A nanobody against a pyridoxamine 5'-phosphate oxidase N-terminal domain-containing protein

The target, from Actinomycetes, had this sequence: MTDIQSVQTVPSFDVLAGADCVLLTTFRRDGTAVATPLAHVVEDGVVYVSTMADSGKVKRLRRDATVTIANCTLRGKPTGPTYHGVATVLSGEEGERAIRRTEVKHWVNRPIHFYQRRLRRRVVVGLAIRPAPLS

The starting nanobody, numbered sequentially along the chain, was: QVQLVESGGGLVQAGGSLRLSCAASGFIFGILFTHWYRQAPGKEREWVAAISAVTGRTHYADSVKGRFTISRDNAKNTVYLQMNSLKPEDTAVYYCNVNPFASGGGIGHYWGQGTQVTVSA

The predicted pose of the binder on its target:
């Protein structure tokens, strides 16, 4: 009988802190899943990542913040349980702080963000990913 | 096993209204979205509307926006599609579909049997 306990809401995403990447899945209107491995940092139970404002994932999240999230390898293979979450596209000081948090843990993000912002004139945004409420 | 039963279809004159229901039974877990699709004779299946079990947000195809409303009654484990201002072009078999999160990282799709909606001119 099942089971579905492996896909639970948790009070905090501190459980995702033990790896360098998460597999973040966002959804198109028709339910099609689009999974992206992202370097992440966990702070106070919240997962933070950076991405481009013009990316498909941000477009999907602005429409509906529903996501799933799991620790994964660099190639995107899940290495632990998958959780329901809500991903918020951050703005202002909160967004800049999230981007800096990712740069502290993942120093390679510093030259990447510089290139994207200064040379390609693109906007980098932070996402805050929190556990979904119990359904 | 999730089982979905659509109901509420029928024959209606243009300009009329119908309310479709999708009742889910069996073991239900990790549902992310419930969708309505439709398929007219000789055409490919078309996405119509969705509701997120996580955020509660509703989403609609452009062809039905403003006329159709999707909603969910968690106590009855049922999703509804209220269809107003119906047009002959809305004639189709309507299917509900759930996108539950499956253990092990996969997301499966479950479909109902469909309910016929016919809109006469």
């Amino acid at each position: 009988m099942t089971d579905i306990q492996s896909v639970q809401t948790v009070p905090s995403f501190d459980v995702l802190a033990g790896a360098d990447c998460v597999l973040l899945t966002t959804f198109r209107r028709d339910g099609t899943a689009v999974a992206t491995p992202l370097a992440h940092v966990v702070e106070d139970g919240v997962v933070y990542v950076s991405t481009m404002a013009d990316s498909g994932k941000v477009k999907r999240l602005r429409r509906d913040a529903t996501v799933t999230i799991a620790n994964c390898t660099l190639r995107g293979k899940p290495t632990g349980p998958t959780y329901h979450g809500v991903a918020t596209v951050l703005s202002g000081e909160e967004g800049e702080r999230a981007i800096r948090r990712t740069e502290v843990k993942h120093w390679v993000n510093r030259p990447i963000h510089f290139y994207q912002r200064r040379l390609r004139r693109r906007v980098v945004v932070g996402l805050a990913i929190r556990p979904a409420p119990l359904s | 096993q999730v089982q979905l039963v659509e109901s509420g279809g029928g024959l209606v004159q243009a300009g009329g209204s119908l309310r479709l229901s999708c009742a889910a039974s069996g073991f239900i877990f990790g549902i992310l979205f419930t969708h309505w699709y439709r398929q007219a004779p000789g055409k490919e299946r078309e996405w119509v509307a969705a509701i997120s079990a996580v955020t509660g947000r509703t989403h609609y195809a452009d062809s039905v926006k403003g006329r159709f409303t999707i909603s969910r009654d968690n106590a009855k484990n049922t999703v509804y599609l209220q269809m107003n201002s119906l047009k002959p072009e809305d004639t189709a078999v309507y299917y509900c579909n759930v996108n539950p999160f499956a253990s092990g990282g996969g997301i499966g799709h479950y479909w109902g049997q469909g309910t016929q909606v016919t809109v006469s001119a």

Nothing was measured at the bench; all structures and effects on binding were computed.

The first mutant combined V54N and H59Y in the nanobody's CDR2. Val54 had rested against the target's Thr66, while His59 had lain against its Arg63 and Asp64, hydrogen bonding to the latter. With these replacements, the nanobody was predicted to grip far more loosely than the starting design, which remained the current lead. No reliable pose emerged. Asparagine may have been too polar for valine's place, or tyrosine too long to reproduce the histidine's bond.

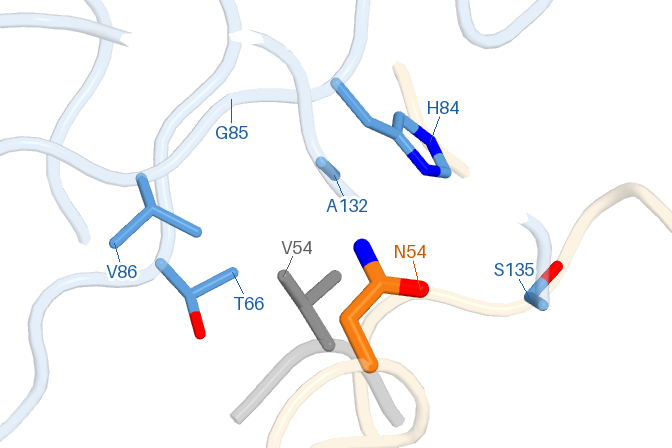
V54N overlaid on the earlier pose near target Thr66, His84 and Val86, with the old side chain gray, the new one orange and target residues blue. The close-ups each come from a single predicted structure, whose polar contacts are dashed; the text counts only contacts that most of the models share.

The next mutant paired F29W in CDR1, where Phe29 had no consistent contact, with V54Q, again replacing the valine beside target Thr66. It showed much poorer predicted binding than the current lead, and its placement was uncertain. A long, polar glutamine plausibly made a poor substitute for a compact hydrophobic group, although the tryptophan could also have contributed.

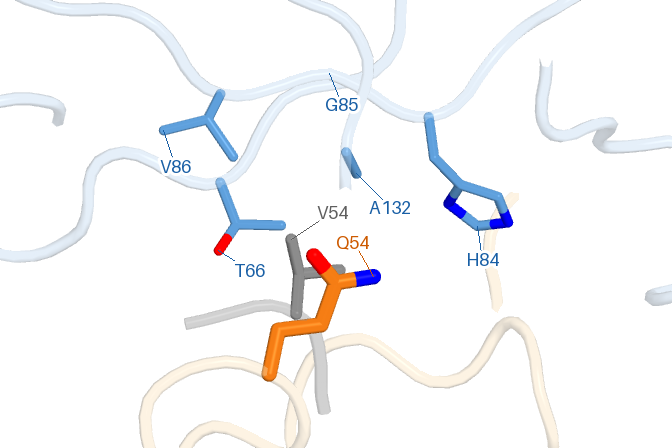
V54Q beside target Thr66, His84 and Val86.

S52K and T55F replaced two small CDR2 hydroxyl residues. Ser52 had hydrogen bonded to target Thr66; Thr55 had touched that residue and bonded to target Asp64. Seemingly, the mutant's predicted affinity was far below the current lead's. No dependable complex was modelled. Phenylalanine could not supply threonine's bond, and lysine was probably too long for the space serine had occupied.

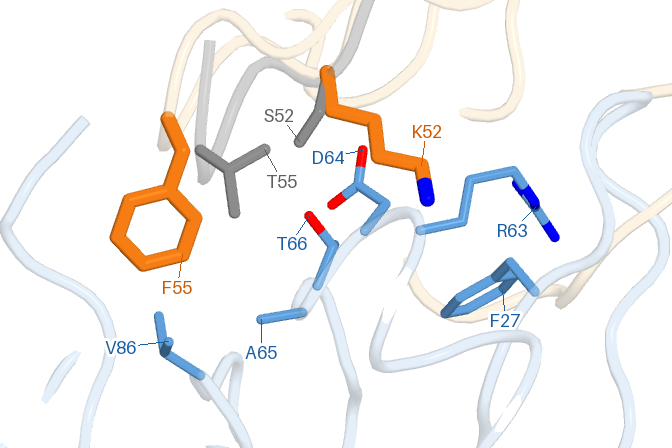
S52K and T55F overlaid on the earlier pose near target Asp64 and Thr66.

F29L and G30T altered neighboring CDR1 residues, of which Phe29 had no regular partner and Gly30 only grazed target His84. Once both were made, the nanobody was expected to hold the target more loosely than the current lead did. Its pose was unresolved. Threonine's branched side chain may have restricted a backbone that needed glycine's freedom.

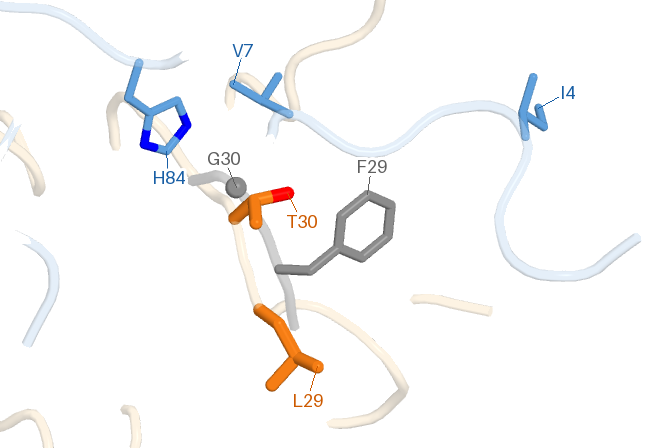
F29L and G30T near target Ile4, Val7 and His84.

F29W, at the same unengaged position, was then combined with V54G, which removed the side chain resting on target Thr66. This mutant showed poorer predicted binding than the current lead, with no trustworthy pose. The decline was smaller than with F29W and V54Q, suggesting that an empty space at position 54 cost less than an ill-fitting glutamine.

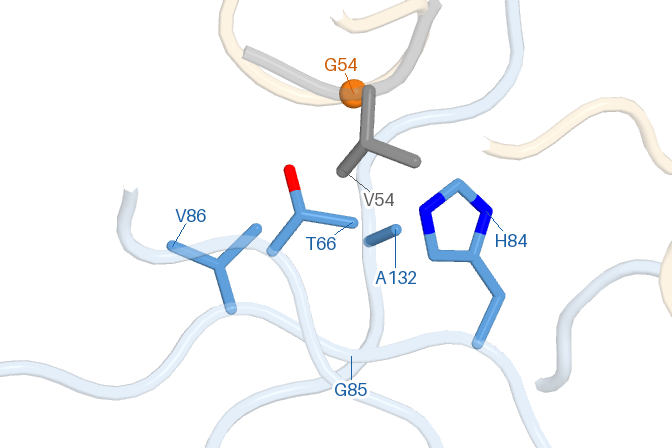
V54G beside target Thr66, His84 and Val86.

H35Q changed a CDR1 histidine that had leaned on target Asp30, and I107M changed a CDR3 residue with no lasting contact. The computed affinity appeared far lower than the current lead's, and the mutant could not be placed with confidence. Flexible glutamine may have lacked the support that a rigid ring gave, though the methionine's part could not be separated.

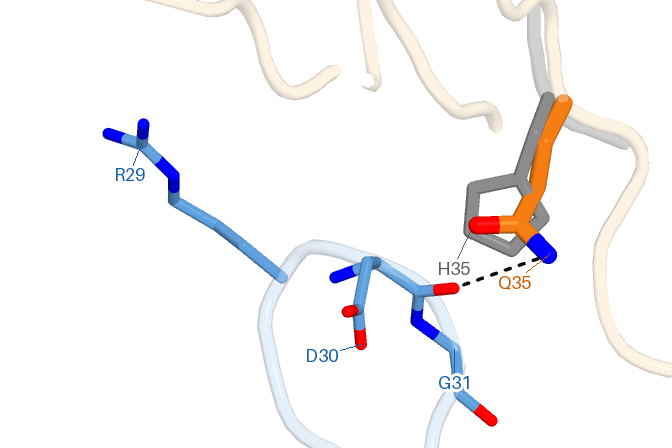
H35Q near target Arg29, Asp30 and Gly31.

H59F replaced the histidine bonded to target Asp64, while G105D put a charge on a CDR3 position without a steady partner. With both in place, the predicted grip was much weaker than the current lead's. No convincing pose was found. Phenylalanine retained a ring but could not donate a hydrogen bond, and aspartate may have disturbed the CDR3 loop.

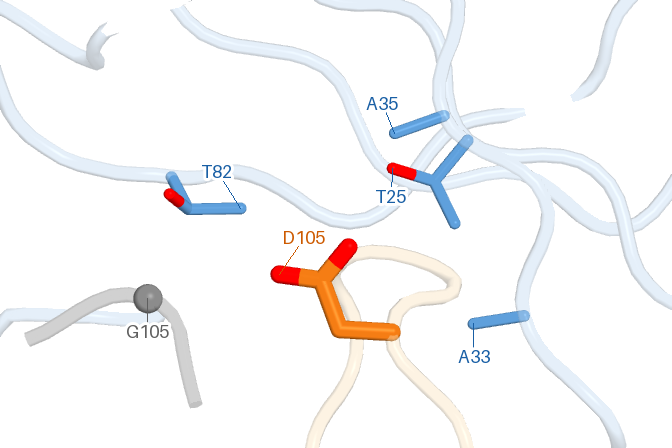
G105D overlaid on the earlier pose near target Thr25, Ala33 and Thr82.

R57K shortened a CDR2 residue that had hydrogen bonded to the backbone of target Arg63, and F101I replaced a CDR3 ring lying against target Val7. The mutant showed better predicted binding and became the current lead. Lys57 only skimmed target residues 62 to 64. Ile101, however, kept the Val7 contact, reached the target's Thr68, Thr82 and His84, and formed a main-chain hydrogen bond with its Gln5. The nanobody's Pro100 and Ile107 also met target Ile4 and Ala33, respectively. The smaller, branched isoleucine probably let CDR3 settle closer, although neither replacement was tried alone.

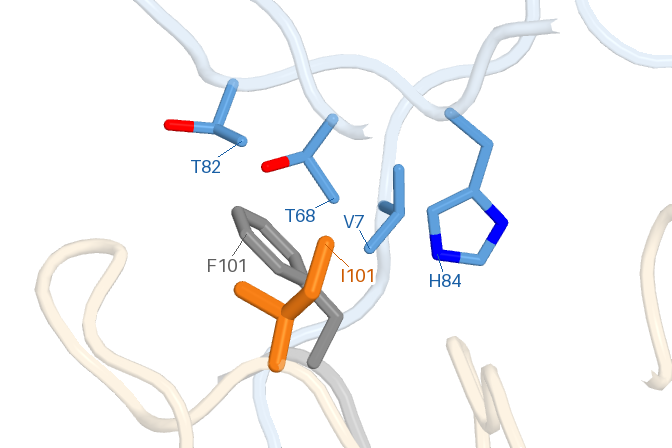
F101I among target Val7, Thr68, Thr82 and His84.

On this background, H35T was paired with V54Q. His35 had touched target Asp30, and Val54 now lay against both Thr66 and His84 of the target. Its predicted affinity seemed far lower than the current lead's, and no reliable pose remained. Both positions had figured in earlier losses, consistent with a preference for histidine at 35 and valine at 54, but the blame could not be divided.

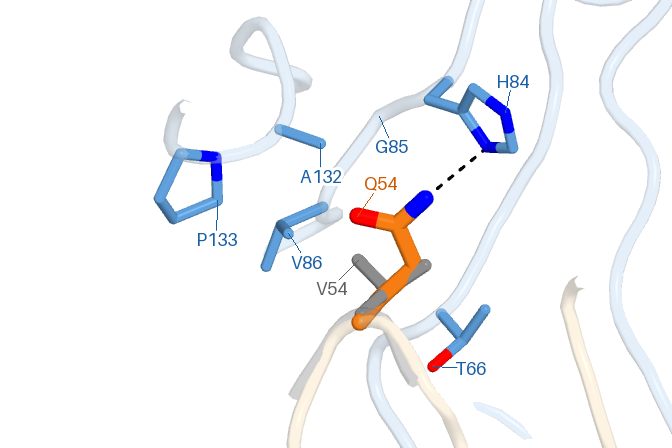
V54Q near target Thr66, His84 and Pro133.

L32A trimmed a CDR1 leucine nestled against target Phe27, Thr68 and His84. Its companion, S103D, replaced a CDR3 serine that touched target Asp3 and shared a main-chain hydrogen bond with it. Once these were made, the nanobody was predicted to grip far more loosely than the current lead. The pose became uncertain. Alanine probably left a hydrophobic gap, while the new aspartate risked repulsion from the target's Asp3.

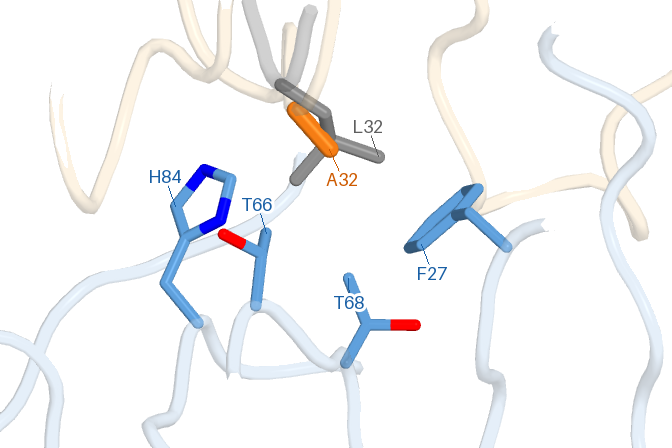
L32A facing target Phe27, Thr68 and His84.

T55D and H59Q changed two residues that hydrogen bonded to target Asp64. Thr55 had also touched target Ala65 and Thr66, and His59 target Arg63. This mutant showed much poorer computed binding than the current lead and had no well-defined pose. A carboxylate beside the target's Asp64 was likely to be repelled, and glutamine may not have held its donor group as precisely as histidine did.

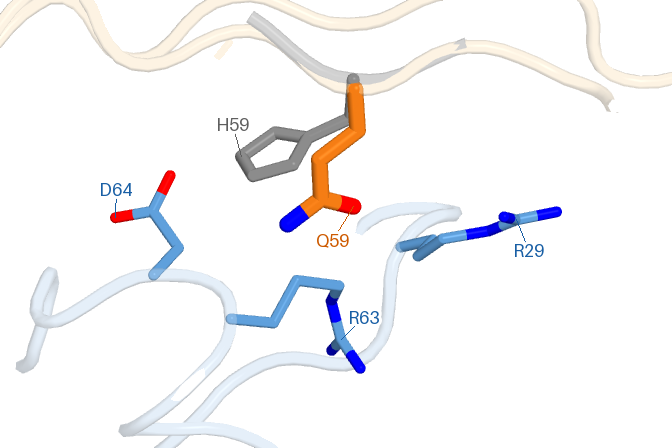
H59Q overlaid on the earlier pose near target Arg29, Arg63 and Asp64.

F29S and P100K came next. Phe29 now brushed the target's Ile4, Gln5 and Ser6, and Pro100 in CDR3 rested on its Ile4. Seemingly, the predicted affinity was higher, and this mutant became the current lead. Ser29 lightly touched target Val7, Lys100 found no steady partner, and the nanobody's Tyr110 lost contact with target Ile4. The contacts did not explain the gain; removing a little-used ring or a rigid proline may have eased the loops.

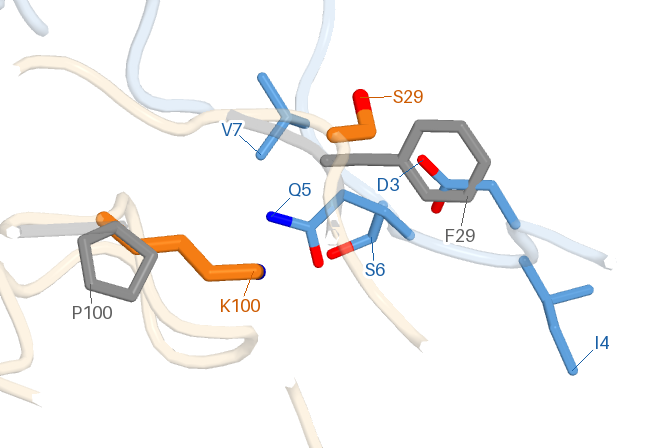
F29S and P100K beside target residues Asp3 to Val7.

I28F and I31T changed two CDR1 isoleucines, the first without a regular contact and the second just reaching target His84. With these replacements, the nanobody was expected to grip about as tightly as the current lead, which was retained. Phe28 remained unengaged and Thr31 still grazed His84, while the backbone of the nanobody's Gly30 gained a hydrogen bond to that target histidine. Neither side chain appeared to contribute much.

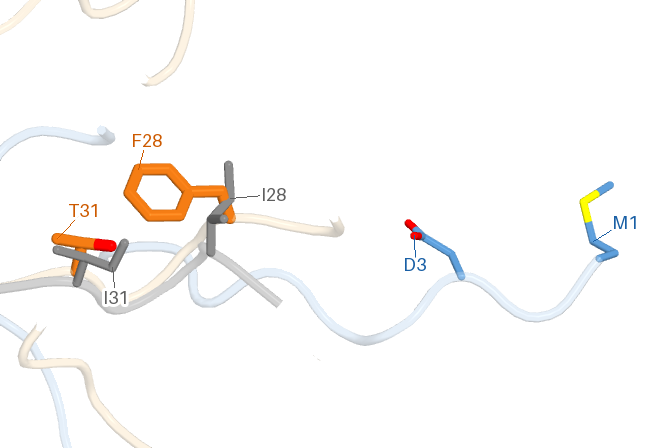
I28F and I31T with target Met1 and Asp3.

G26S altered a CDR1 glycine with no steady contact, and N99Q lengthened a CDR3 residue that touched target Gly31 and hydrogen bonded to its backbone. The mutant showed improved predicted binding and was carried forward as the current lead. Ser26 stayed unengaged, and Gln99 preserved the asparagine's interactions. The nanobody's Gly30 and Ile31 gained backbone bonds to target His84, and its Lys57 settled against target Asp64. Meanwhile its Phe33, Tyr37 and Ile107 lost their links to target Asp64, Asp30 and Ala33, respectively. The longer amide may have allowed a small, favorable reseating, though a role for Ser26 could not be excluded.

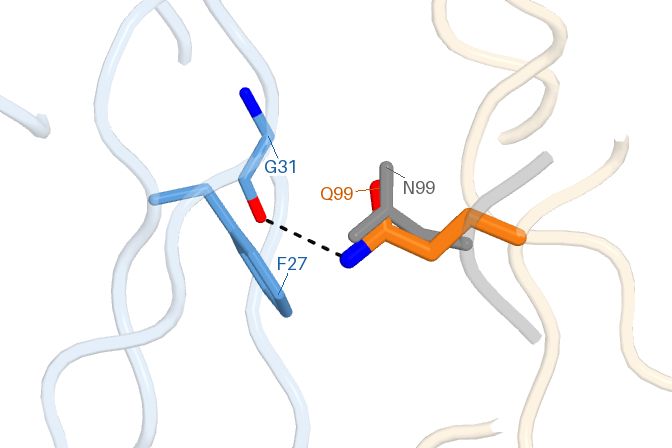
N99Q beside target Phe27 and Gly31.

G30P and L32E replaced the glycine whose backbone bonded to target His84 and the leucine seated on target Phe27, Thr68 and His84. The modelled affinity appeared far lower than the current lead's, with no credible pose. Proline restricts the backbone and lacks an amide hydrogen, and glutamate would have brought a charge into a hydrophobic contact; either could have caused the loss.

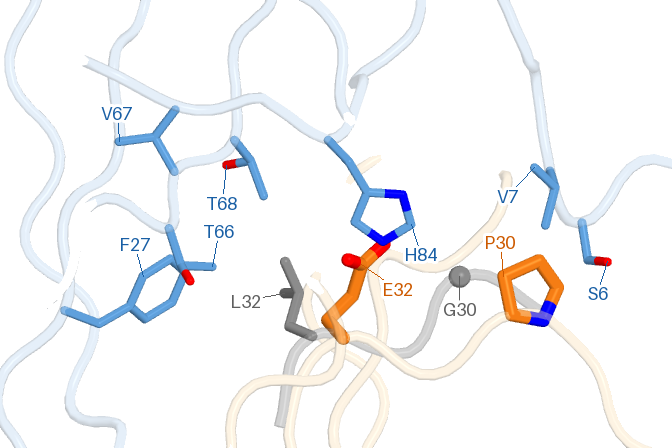
G30P and L32E overlaid on the earlier pose near target Phe27, Thr68 and His84.

T55Y was combined with G105S. Thr55 had hydrogen bonded to target Asp64 and Thr66, and the backbone of Gly105 to target Thr82. Once both were made, the predicted grip was about as tight as before, and the current lead stayed. Tyr55 reached target Val86 and Pro133, Ser105 met target Pro78, and the nanobody's Leu32 and Phe33 added contacts with target Thr66 and Asp64, respectively. The old residues' bonds disappeared, as did those from nanobody Gly30, Ile31 and Ser52. New packing apparently offset the lost hydrogen bonds, so position 55 could accommodate a ring.

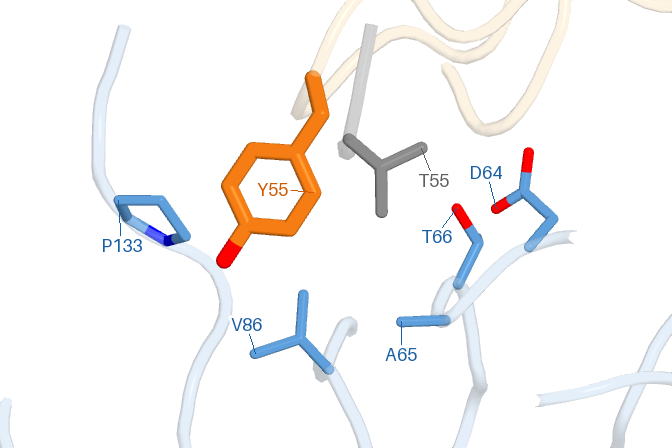
T55Y near target Asp64, Thr66, Val86 and Pro133.

F33E replaced a CDR1 ring lying on target Phe27 and Thr66, and Q99L replaced the amide bonded to the backbone of target Gly31. The mutant showed far poorer predicted binding than the current lead and could not be positioned reliably. Both replacements probably mismatched their surroundings, with a charge facing an aromatic ring and a hydrocarbon facing a polar backbone group.

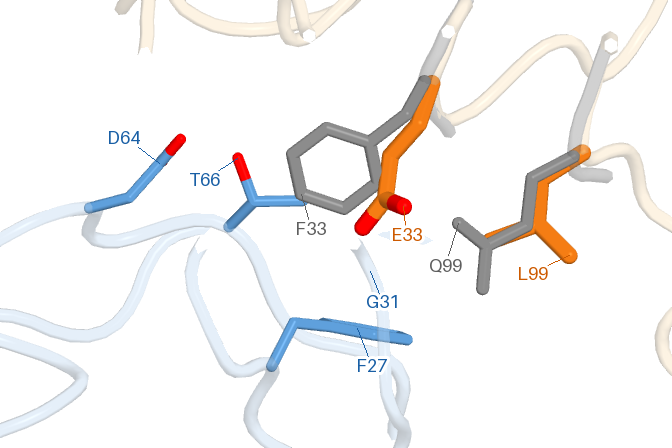
F33E and Q99L overlaid on the earlier pose near target Phe27, Gly31 and Thr66.

L32F enlarged the leucine against target Phe27, Thr68 and His84, while G105N replaced the glycine bonded to target Thr82. The predicted affinity seemed lower than that of the current lead, which was kept. Phe32 retained the leucine's partners, and Asn105 touched target Pro81 and Thr82 and bonded to the backbone of target Gly80 and Thr82. However, the pose shifted, and the nanobody's Ile31 and Val54 lost their links to target His84. The added bulk at either position may have displaced the loops.

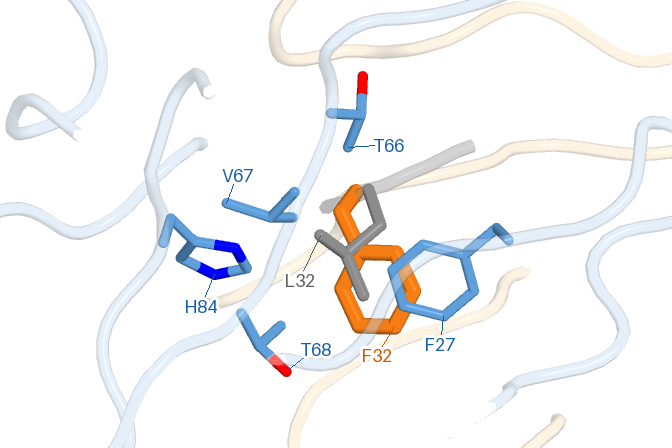
L32F facing target Phe27, Thr68 and His84.

The best design overall carried G26S, F29S, R57K, N99Q, P100K and F101I. It was predicted to bind far better than the starting nanobody, with a confidently modelled interface, and had this sequence: QVQLVESGGGLVQAGGSLRLSCAASSFISGILFTHWYRQAPGKEREWVAAISAVTGKTHYADSVKGRFTISRDNAKNTVYLQMNSLKPEDTAVYYCNVQKIASGGGIGHYWGQGTQVTVSA

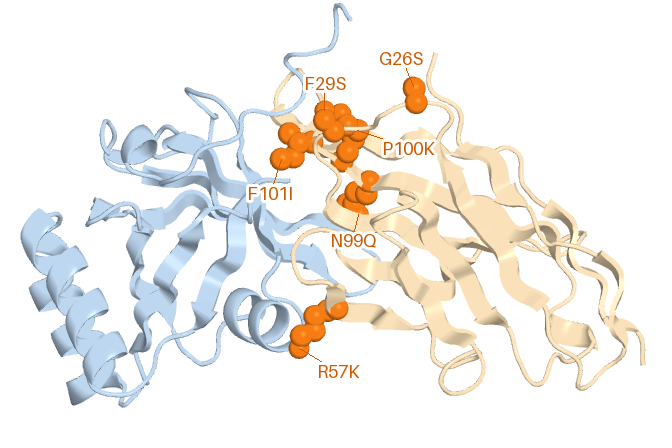
The final complex, with the target pale blue, the nanobody pale orange and side chains differing from the start as orange spheres.

The predictions favored hydrophobic side chains of matched size on the target's strands: the nanobody's Leu32 and Phe33 over target Phe27, Val54 against target Thr66 and His84, and Ile101 against target Thr68, Thr82, Tyr83 and His84. Around these, they favored well-placed polar groups: His59 bonded to target Asp64, small hydroxyl residues at 52 and 55 near target Thr66, and an amide at 99 for the backbone of target Gly31. Main-chain bonds from nanobody residues 30, 31 and 105 reached target His84 and Thr82, while framework residues Trp47, Tyr60 and Asp62 engaged target Arg29, the last through a salt bridge.

Nanobody positions 28, 31 and 55 allowed some variation, and position 29 did not need a ring. The predictions argued against charges at 32 or 33, acids facing the target's aspartates, a long side chain at 52, and replacing Gly30, Leu32, His35, Val54 or His59. Because every mutant carried paired replacements, these preferences remained inferences about the individual positions.